The target presents a mixed surface: a helix rich in arginine and lysine, nonpolar and aromatic side chains close by, and a few acidic residues among them. A binder has to answer positive charge with negative charge, cover the greasy parts, and avoid putting either kind of side chain in the wrong place. How should it divide that work?

The target is a winged helix-turn-helix domain-containing protein from Streptomyces gardneri, a member of a fold family best known for binding DNA. All structures here, and every rise, fall or standstill in binding, are computed rather than measured; whether any of these designs really binds is unknown.

Target sequence: VAPAVRVARTRRLVGRAPCTHRAPYPGGPGAPPGPLLFGDLSLDPAALEVRRGGKRVALAPTELRLLLEFAAHPGIVLDRQTLLRNVWDYGWDGDTRVVDLCVQRLRKKIGAERVETVRGFGYKWKR

The binder is a minibinder of 88 residues, and its helices 1 and 2 supply most of the contacts. It is the first working design, the one each variant is compared with until a variant replaces it.

Starting binder sequence: SNESLLSFAEMFLDMFKEFEPENFEEEEEDELEDFLKLAEEFLDRAEKHKNLSKDVRELLEELKEYLPAFKKRFEKYRKKRRKKKKKQ

Predicted starting complex, target first:
């Protein structure tokens, strides 16, 4: 279902694709698995909904894609170039500082303890 | 690519809309300056990109209009905050 209230900008930024390898249950079109749980953080990619301690957290589309990328690689250091490519679908030589700013914004919303800076290498999702 | 340009333009617009220059904290000042520089550099490179789609052009035009206004508000508030600090 593609309701008329979705603006073109948000449609192109929907993050359903980052977790496409997780099998949905059979039954309905686009029916994904249940929410991903990380302590008090709940991530539902199908509903585009993030909750922290049961309270809904509003994320910009890019911030959600970044969170999904981290959640797909728990405990693995993702360098800035990898994040730039995977989150921004980036095919040119861009400024990786964009990654740093987006991580900062994500940290403010979901808790700084969730994403670790690995100095000189990148960022890591902490379980 | 037009897909990458859309992603960056949307990100910058979303970030500008979430930052309120009248309410930023001291540590956010440097972040906002970096953000503004990156947005300006993005605009310069994006305007040189070939075959911009209508969607990309619309977002870039929106960003081009929003960025100077935000920058003016940020500088005005930064001066006001620094005056307030001197009086304390």

Problem: In a hypothetical where the working design acquires F8→E/E18→H, both in helix 1, which way does binding move?

Solution: Downward, most likely, so the working design stays. The binder's F8 packs against target L84, W88 and V98, while its E18 forms salt bridges with R105 and K109, despite lying near E63. Neither new side chain is placed confidently. A charged E8 probably suits that nonpolar contact poorly, but the pair can't be separated.

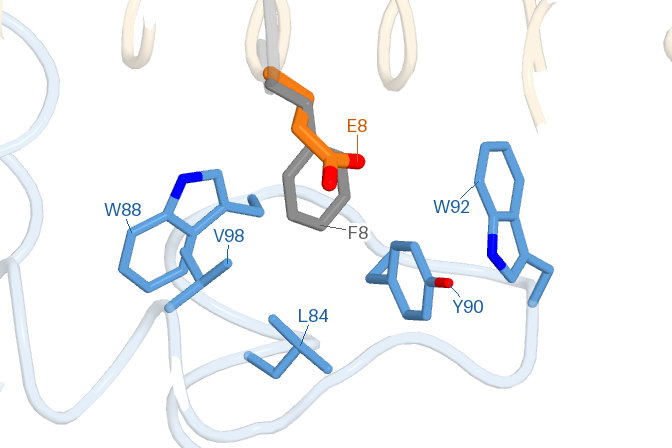
Close-up of F8→E near target L84, W88, Y90, W92 and V98, the variant laid onto the earlier design's pose, with the old side chain gray, the new one orange and the target's residues blue. The close-ups each come from a single predicted structure, whose polar contacts are dashed; some don't hold up in repeat predictions, and the text doesn't count them.

Problem: Real talk, is E10→Q, a helix 1 mutation that removes a negative charge, bad news for binding?

Solution: No, it's neutral news: predicted binding stays about level, and the working design is kept. E10 packs on target R9, whereas Q10 holds no steady contact. Elsewhere, binder S7 gains an H-bond to the backbone of W88. The contact at R9 seems to contribute little.

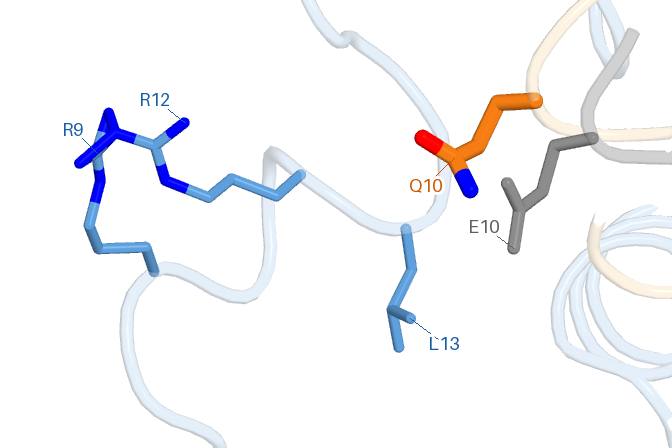
Close-up of E10→Q with target R9, R12 and L13.

Problem: A supervisor asks for a check: is the version with S4→N in helix 1 and E31→M in helix 2 a better binder than the working design?

Solution: No, it's predicted to be a poorer binder, and it is set aside. S4 makes an H-bond to the backbone of target D89; E31 packs on Q104 and forms a salt bridge with K108. The model commits to no position for N4 or M31. Methionine can't replace a negative charge beside a lysine, which may be part of the cost, though S4→N could share the blame.

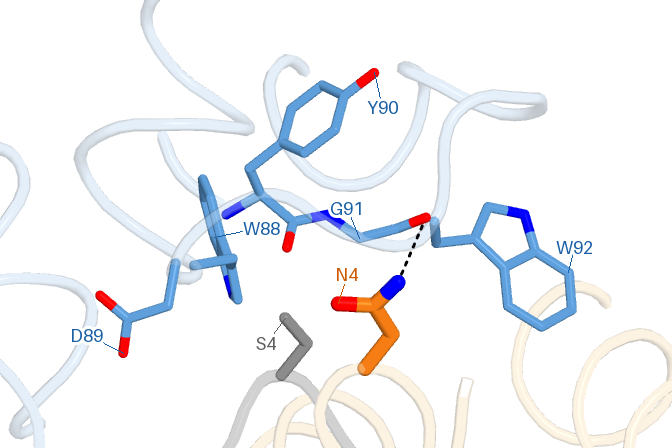
Close-up of S4→N with target W88, D89, Y90, G91 and W92.

Problem: Report the expected binding outcome of M11→D/R45→T relative to the working design. The first is in helix 1, the second in helix 2.

Solution: Likely impaired, so the working design carries on. M11 packs on target T62, W88 and V98, while R45 only grazes W92 and D95. Both replacements lack a reliable placement. An aspartate facing W88 and V98 would put charge against nonpolar surface, a plausible reason for the drop, but R45→T isn't tested apart from it.

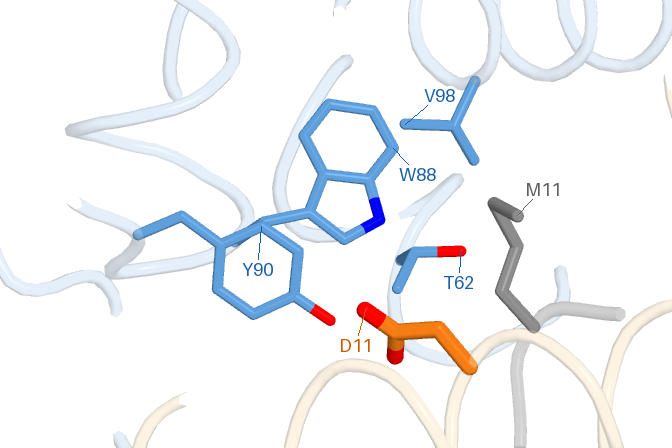
Close-up of M11→D with target T62, W88, Y90 and V98.

Problem: Evaluate how F19→W, in the loop after helix 1, affects this binder compared with the working design.

Solution: It probably matches the working design, which stays in place. F19 packs on target R105; W19 touches R105 and K108 only lightly. Both side chains are aromatic, and the position appears to tolerate the larger one without a predicted gain.

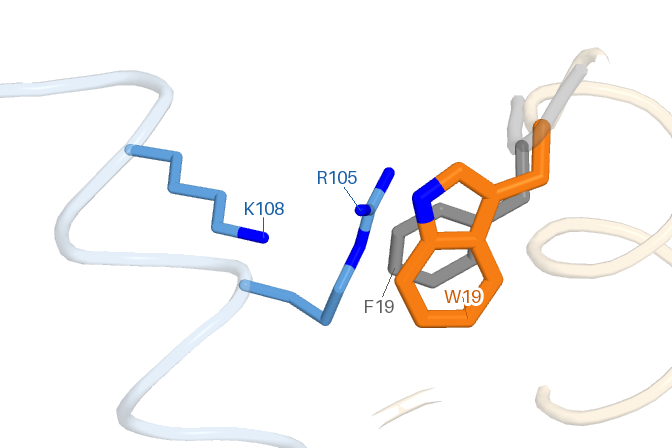
Close-up of F19→W with target R105 and K108, the old binder laid onto the new pose.

Problem: Assess whether the D14→M/E41→Y variant, altered in helix 1 and helix 2, is likely to gain or lose affinity for the target.

Solution: Likely to lose affinity, and by a large margin; the variant is dropped. D14 packs on target A60, and E41 forms a salt bridge with R97 while lying near the like-charged D95. Neither M14 nor Y41 is modelled with confidence. The variant gives up two negative charges, including R97's partner, which may explain much of the fall. How the loss divides between them is unknown.

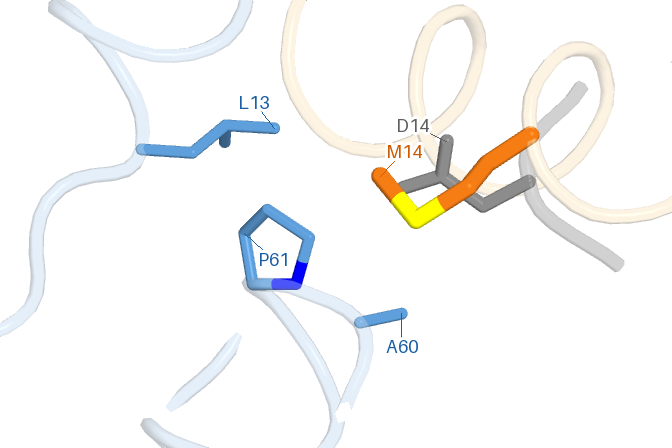
Close-up of D14→M with target L13, A60 and P61, the variant laid onto the earlier design's pose.

Problem: Suppose the working design takes on F8→Y in helix 1 and R45→L in helix 2. Which direction would binding move?

Solution: Downward, most likely, and the working design is unchanged. F8 still packs on target L84, W88 and V98, and R45 still makes only marginal contact with W92 and D95. The poses of Y8 and L45 are uncertain, so the contacts don't explain the result, nor do they show which mutation matters more.

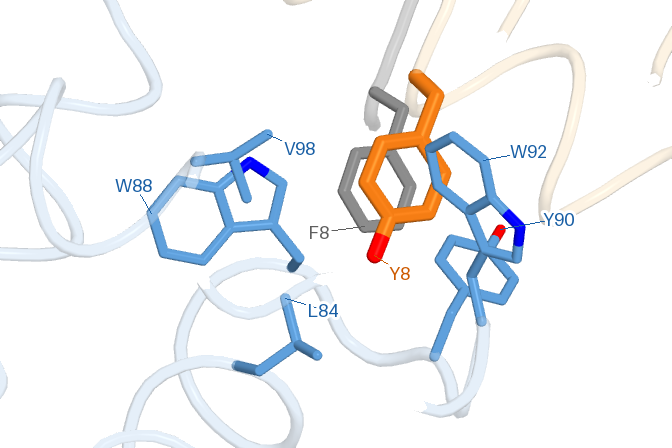
Close-up of F8→Y with target L84, W88, Y90, W92 and V98.

Problem: Is F35→Y, which adds a hydroxyl to an aromatic ring in helix 2, bad news for binding?

Solution: No, the prediction is neutral, and the working design remains. F35 packs on target L101; Y35 packs on L101 and R105. Meanwhile S4 loses its H-bond to the backbone of D89, and L38 no longer packs on V98. The local gain and the losses elsewhere may roughly cancel.

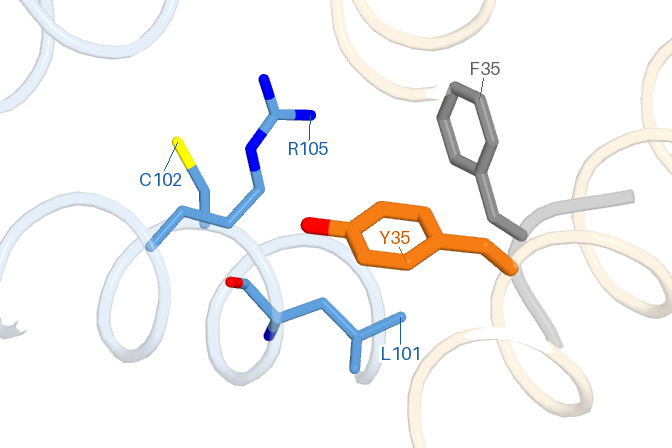
Close-up of F35→Y with target L101, C102 and R105.

Problem: Another check for the supervisor: does E18→H/F42→L, one mutation in each of the first two helices, make a better binder than the working design?

Solution: No, a poorer one is predicted, and it isn't carried forward. E18 bridges target R105 and K109, and F42 packs on W92. H18 and L42 both lack a dependable pose. Histidine is a weaker match than glutamate for two positive residues, and leucine gives up the aromatic ring facing W92. Either change could contribute.

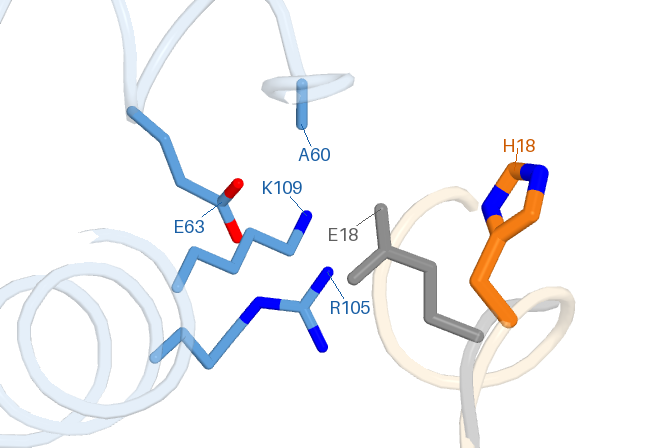
Close-up of E18→H with target A60, E63, R105 and K109.

Problem: Report the expected outcome of L5→Y/F8→T, two helix 1 mutations, relative to the working design.

Solution: Likely improved, so this variant becomes the working design. L5 brushes target W92, and Y5 merely brushes D93. At position 8, packing on L84, W88 and V98 gives way to an H-bond between T8 and Y90. E31 also gains an H-bond to Q104, while L38 loses its packing on V98. A small polar side chain near a tyrosine hydroxyl is a reasonable source of the gain, but L5→Y comes with it.

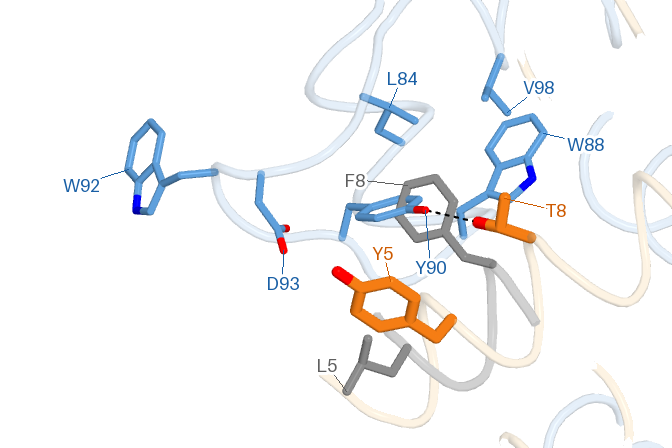
Close-up of F8→T and L5→Y with target L84, W88, Y90, W92, D93 and V98.

Problem: Evaluate how S7→R, which puts a long positive side chain in helix 1, affects the new working design.

Solution: It probably outperforms it and takes its place. S7 packs only on target W88. R7 packs on W88 and R16 and makes an H-bond to the backbone of V87, even though R16 and R65 bring like charge close. K37 also comes near R97, and E31 loses its H-bond to Q104. The longer side chain's added contacts appear to outweigh the repulsion.

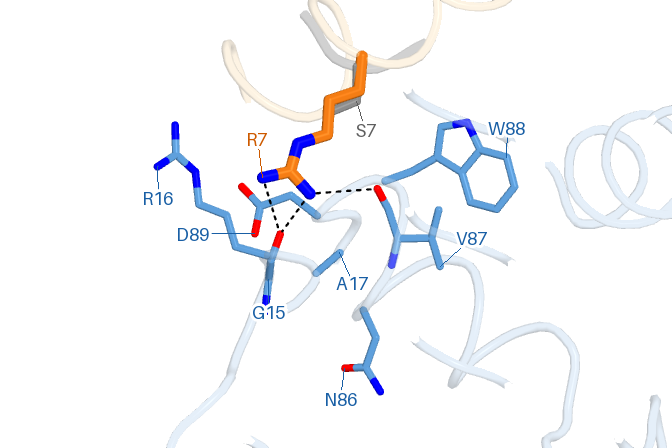
Close-up of S7→R with target G15, R16, A17, N86, V87, W88 and D89.

Problem: Assess whether F35→Y/F42→Y, both in helix 2, is likely to gain or lose affinity for the target.

Solution: Likely to lose a great deal, so the working design holds. F35 packs on target L101, and F42 now only skims Y90. Neither tyrosine has a trustworthy pose. F35→Y alone was predicted neutral in an earlier background, which points toward F42→Y, the combination or the changed background, without deciding among them.

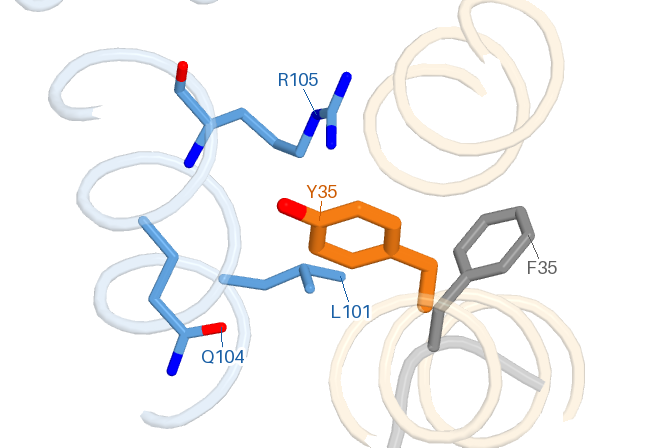
Close-up of F35→Y with target L101, Q104 and R105, the variant laid onto the earlier design's pose.

Problem: If the working design acquires E31→Y in helix 2, where does binding go?

Solution: Sharply downward, by prediction, and the mutation is discarded. E31 packs on target Q104 and forms salt bridges with R105 and K108. Y31 packs on L101 and Q104 but has no charge to offer. This is a single mutation, so the loss belongs to this position, and the missing salt bridges are the likeliest reason.

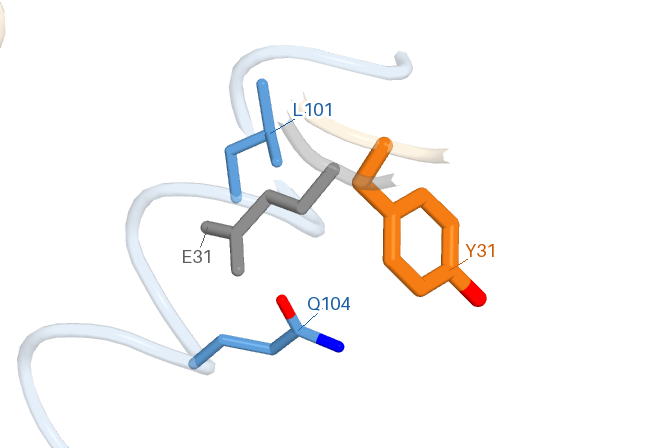
Close-up of E31→Y with target L101 and Q104, the old binder laid onto the new pose.

Problem: Is R7→D/D14→N, two changes in helix 1, bad news for binding?

Solution: Yes, binding is predicted to suffer badly, and the working design stays. R7 packs on target R16 and W88 and makes an H-bond to the backbone of V87; D14 packs on A60. D7 and N14 can't be placed with confidence. Aspartate is too short to reach as arginine does, which may matter, but D14→N is not isolated.

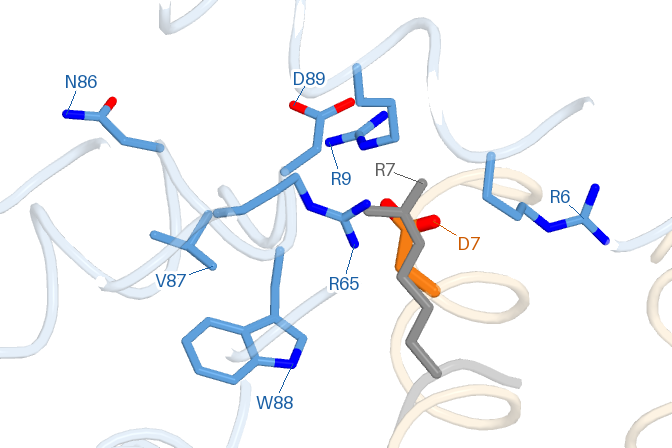
Close-up of R7→D with target R6, R9, R65, N86, V87, W88 and D89.

Problem: Is the M11→F/M15→E version, with both changes in helix 1, a better binder than the working design?

Solution: Yes, it's the better binder by prediction, and it becomes the working design. M11 packs on target T62, W88 and V98; F11 keeps those contacts and adds L101 and C102. M15 packs on L101 and R105, while E15 forms a salt bridge with R105 and packs on it and on E63, despite the like charge there. R7 now packs on D89, F35 on R105 and L38 on V98, though D14 loses A60. Wider aromatic cover and a new charge pair both look favorable; their shares are unknown.

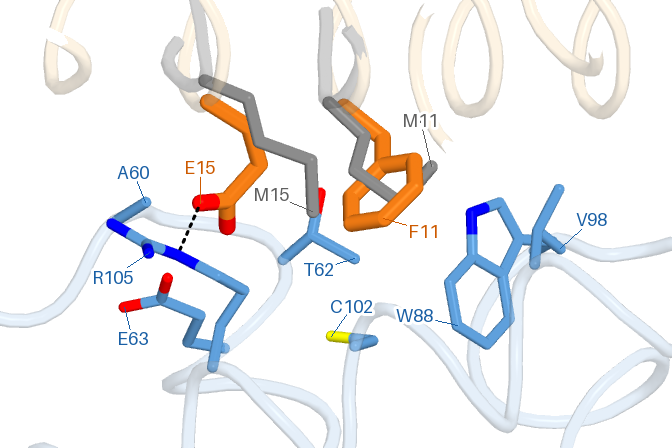
Close-up of M11→F and M15→E with target A60, T62, E63, W88, V98, C102 and R105.

Problem: Report the expected outcome of F11→W in helix 1 with E31→H in helix 2, relative to the working design.

Solution: Likely impaired, and severely, so it goes no further. W11 keeps F11's packing on target T62, V98, L101 and C102 but loses W88. E31's salt bridges with R105 and K108 give way to H31's H-bond and packing on Q104. New contacts from E28 to K108, D34 to L101 and R45 to D95 don't rescue it, and E15 loses its packing on E63. Losing the negative charge at 31 is a likely factor, though F11→W may add to the harm.

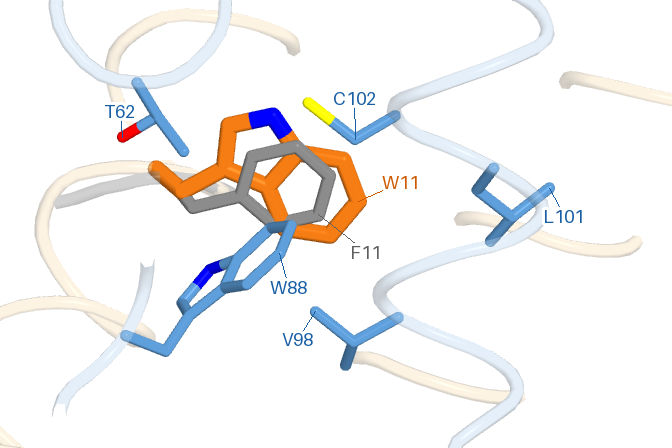
Close-up of F11→W with target T62, W88, V98, L101 and C102, the old binder laid onto the new pose.

Problem: Evaluate F35→Y once more, now alone in the current working design.

Solution: It probably underperforms this time, and phenylalanine stays. F35 packs on target L101 and R105; Y35 keeps only L101. E15 loses its packing on E63, E31 its salt bridge with R105, and L38 its packing on V98. The same mutation was neutral in the starting background, so its effect seems to depend on the surrounding contacts.

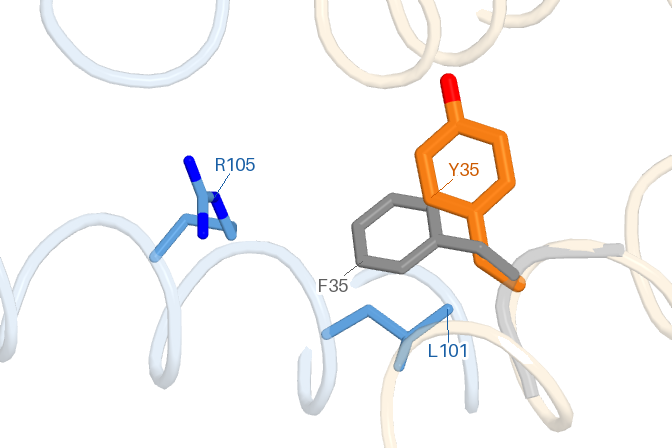
Close-up of F35→Y with target L101 and R105.

Problem: Assess whether L38→R, which puts a positive charge in helix 2, is likely to gain or lose affinity.

Solution: Likely to lose a large amount, so the working design is kept. L38 packs on target R97, V98 and L101, and R38 has no well-defined pose. Arginine would bring positive charge toward R97 and a polar group toward V98 and L101, a poor match on both counts.

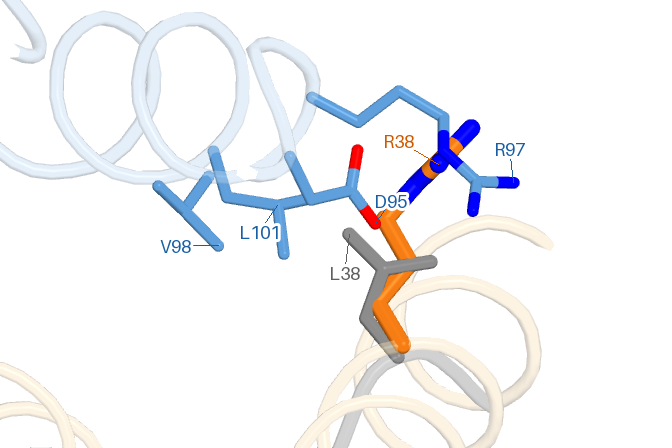
Close-up of L38→R with target D95, R97, V98 and L101, the variant laid onto the earlier design's pose.

Problem: Imagine the working design with E3→R in helix 1 and F19→I in the loop. Which direction would binding move?

Solution: Probably nowhere; it stays flat, and the working design is retained. E3 packs on target D89, and R3 adds a salt bridge with it. F19 and I19 both pack on R105. R7 gains a salt bridge with D89 but loses its H-bond to the backbone of V87, while E15 loses its packing on E63 and E31 its salt bridge with R105. Gains and losses may offset each other.

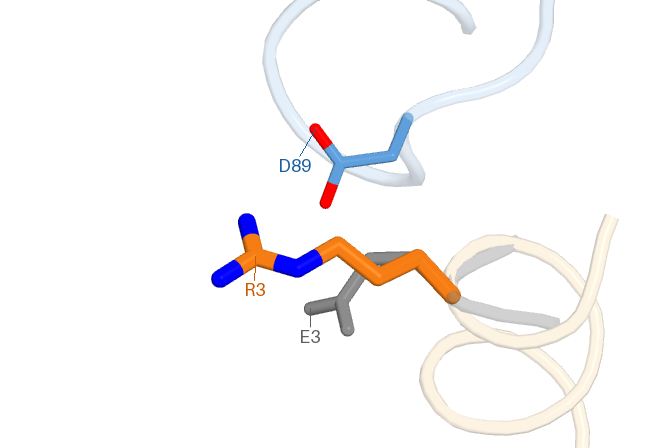
Close-up of E3→R with target D89.

Problem: Which design is the overall best?

Solution: The one carrying L5→Y, S7→R, F8→T, M11→F and M15→E. It is predicted to bind far better than the starting design, with a confidently modelled interface.

Final binder sequence: SNESYLRTAEFFLDEFKEFEPENFEEEEEDELEDFLKLAEEFLDRAEKHKNLSKDVRELLEELKEYLPAFKKRFEKYRKKRRKKKKKQ

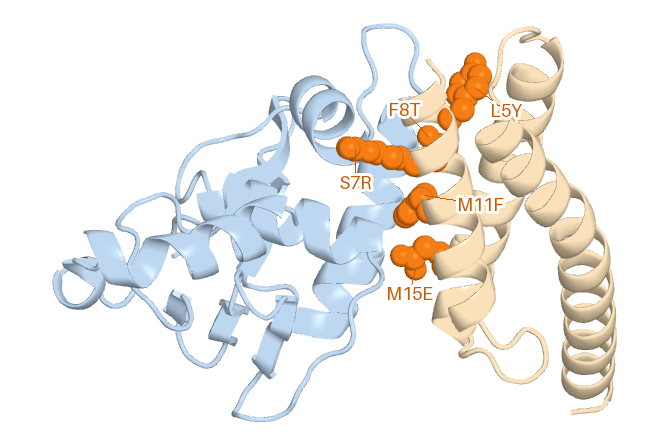
The whole final complex, with the target pale blue, the binder pale orange, and the side chains that differ from the start shown as orange spheres.

Problem: What does this target want from a binder?

Solution: The predictions favor a nonpolar core edged with negative charge. Position 11 does best with phenylalanine, packed among T62, W88, V98, L101 and C102; aspartate and tryptophan appear only in losing pairs. Position 38 needs a nonpolar side chain such as leucine, and arginine there is clearly disfavored. Phenylalanine is the safer choice at 35, since tyrosine ranges from neutral to harmful.

Around that core, glutamate at 31 faces R105 and K108, and its replacement by tyrosine alone is costly. Glutamates at 15, 18 and 41 also pair with the target's basic residues, though the evidence for each comes from paired mutations. At the edge, arginine at 7 is favored for its reach to W88 and the backbone of V87, and threonine at 8 for its H-bond to Y90, with some doubt because L5→Y accompanies it. Positions 10 and 19 look forgiving. Above all, avoid trading away the negative charge that faces R105 and K108, or pushing charge into the nonpolar contacts around V98 and L101.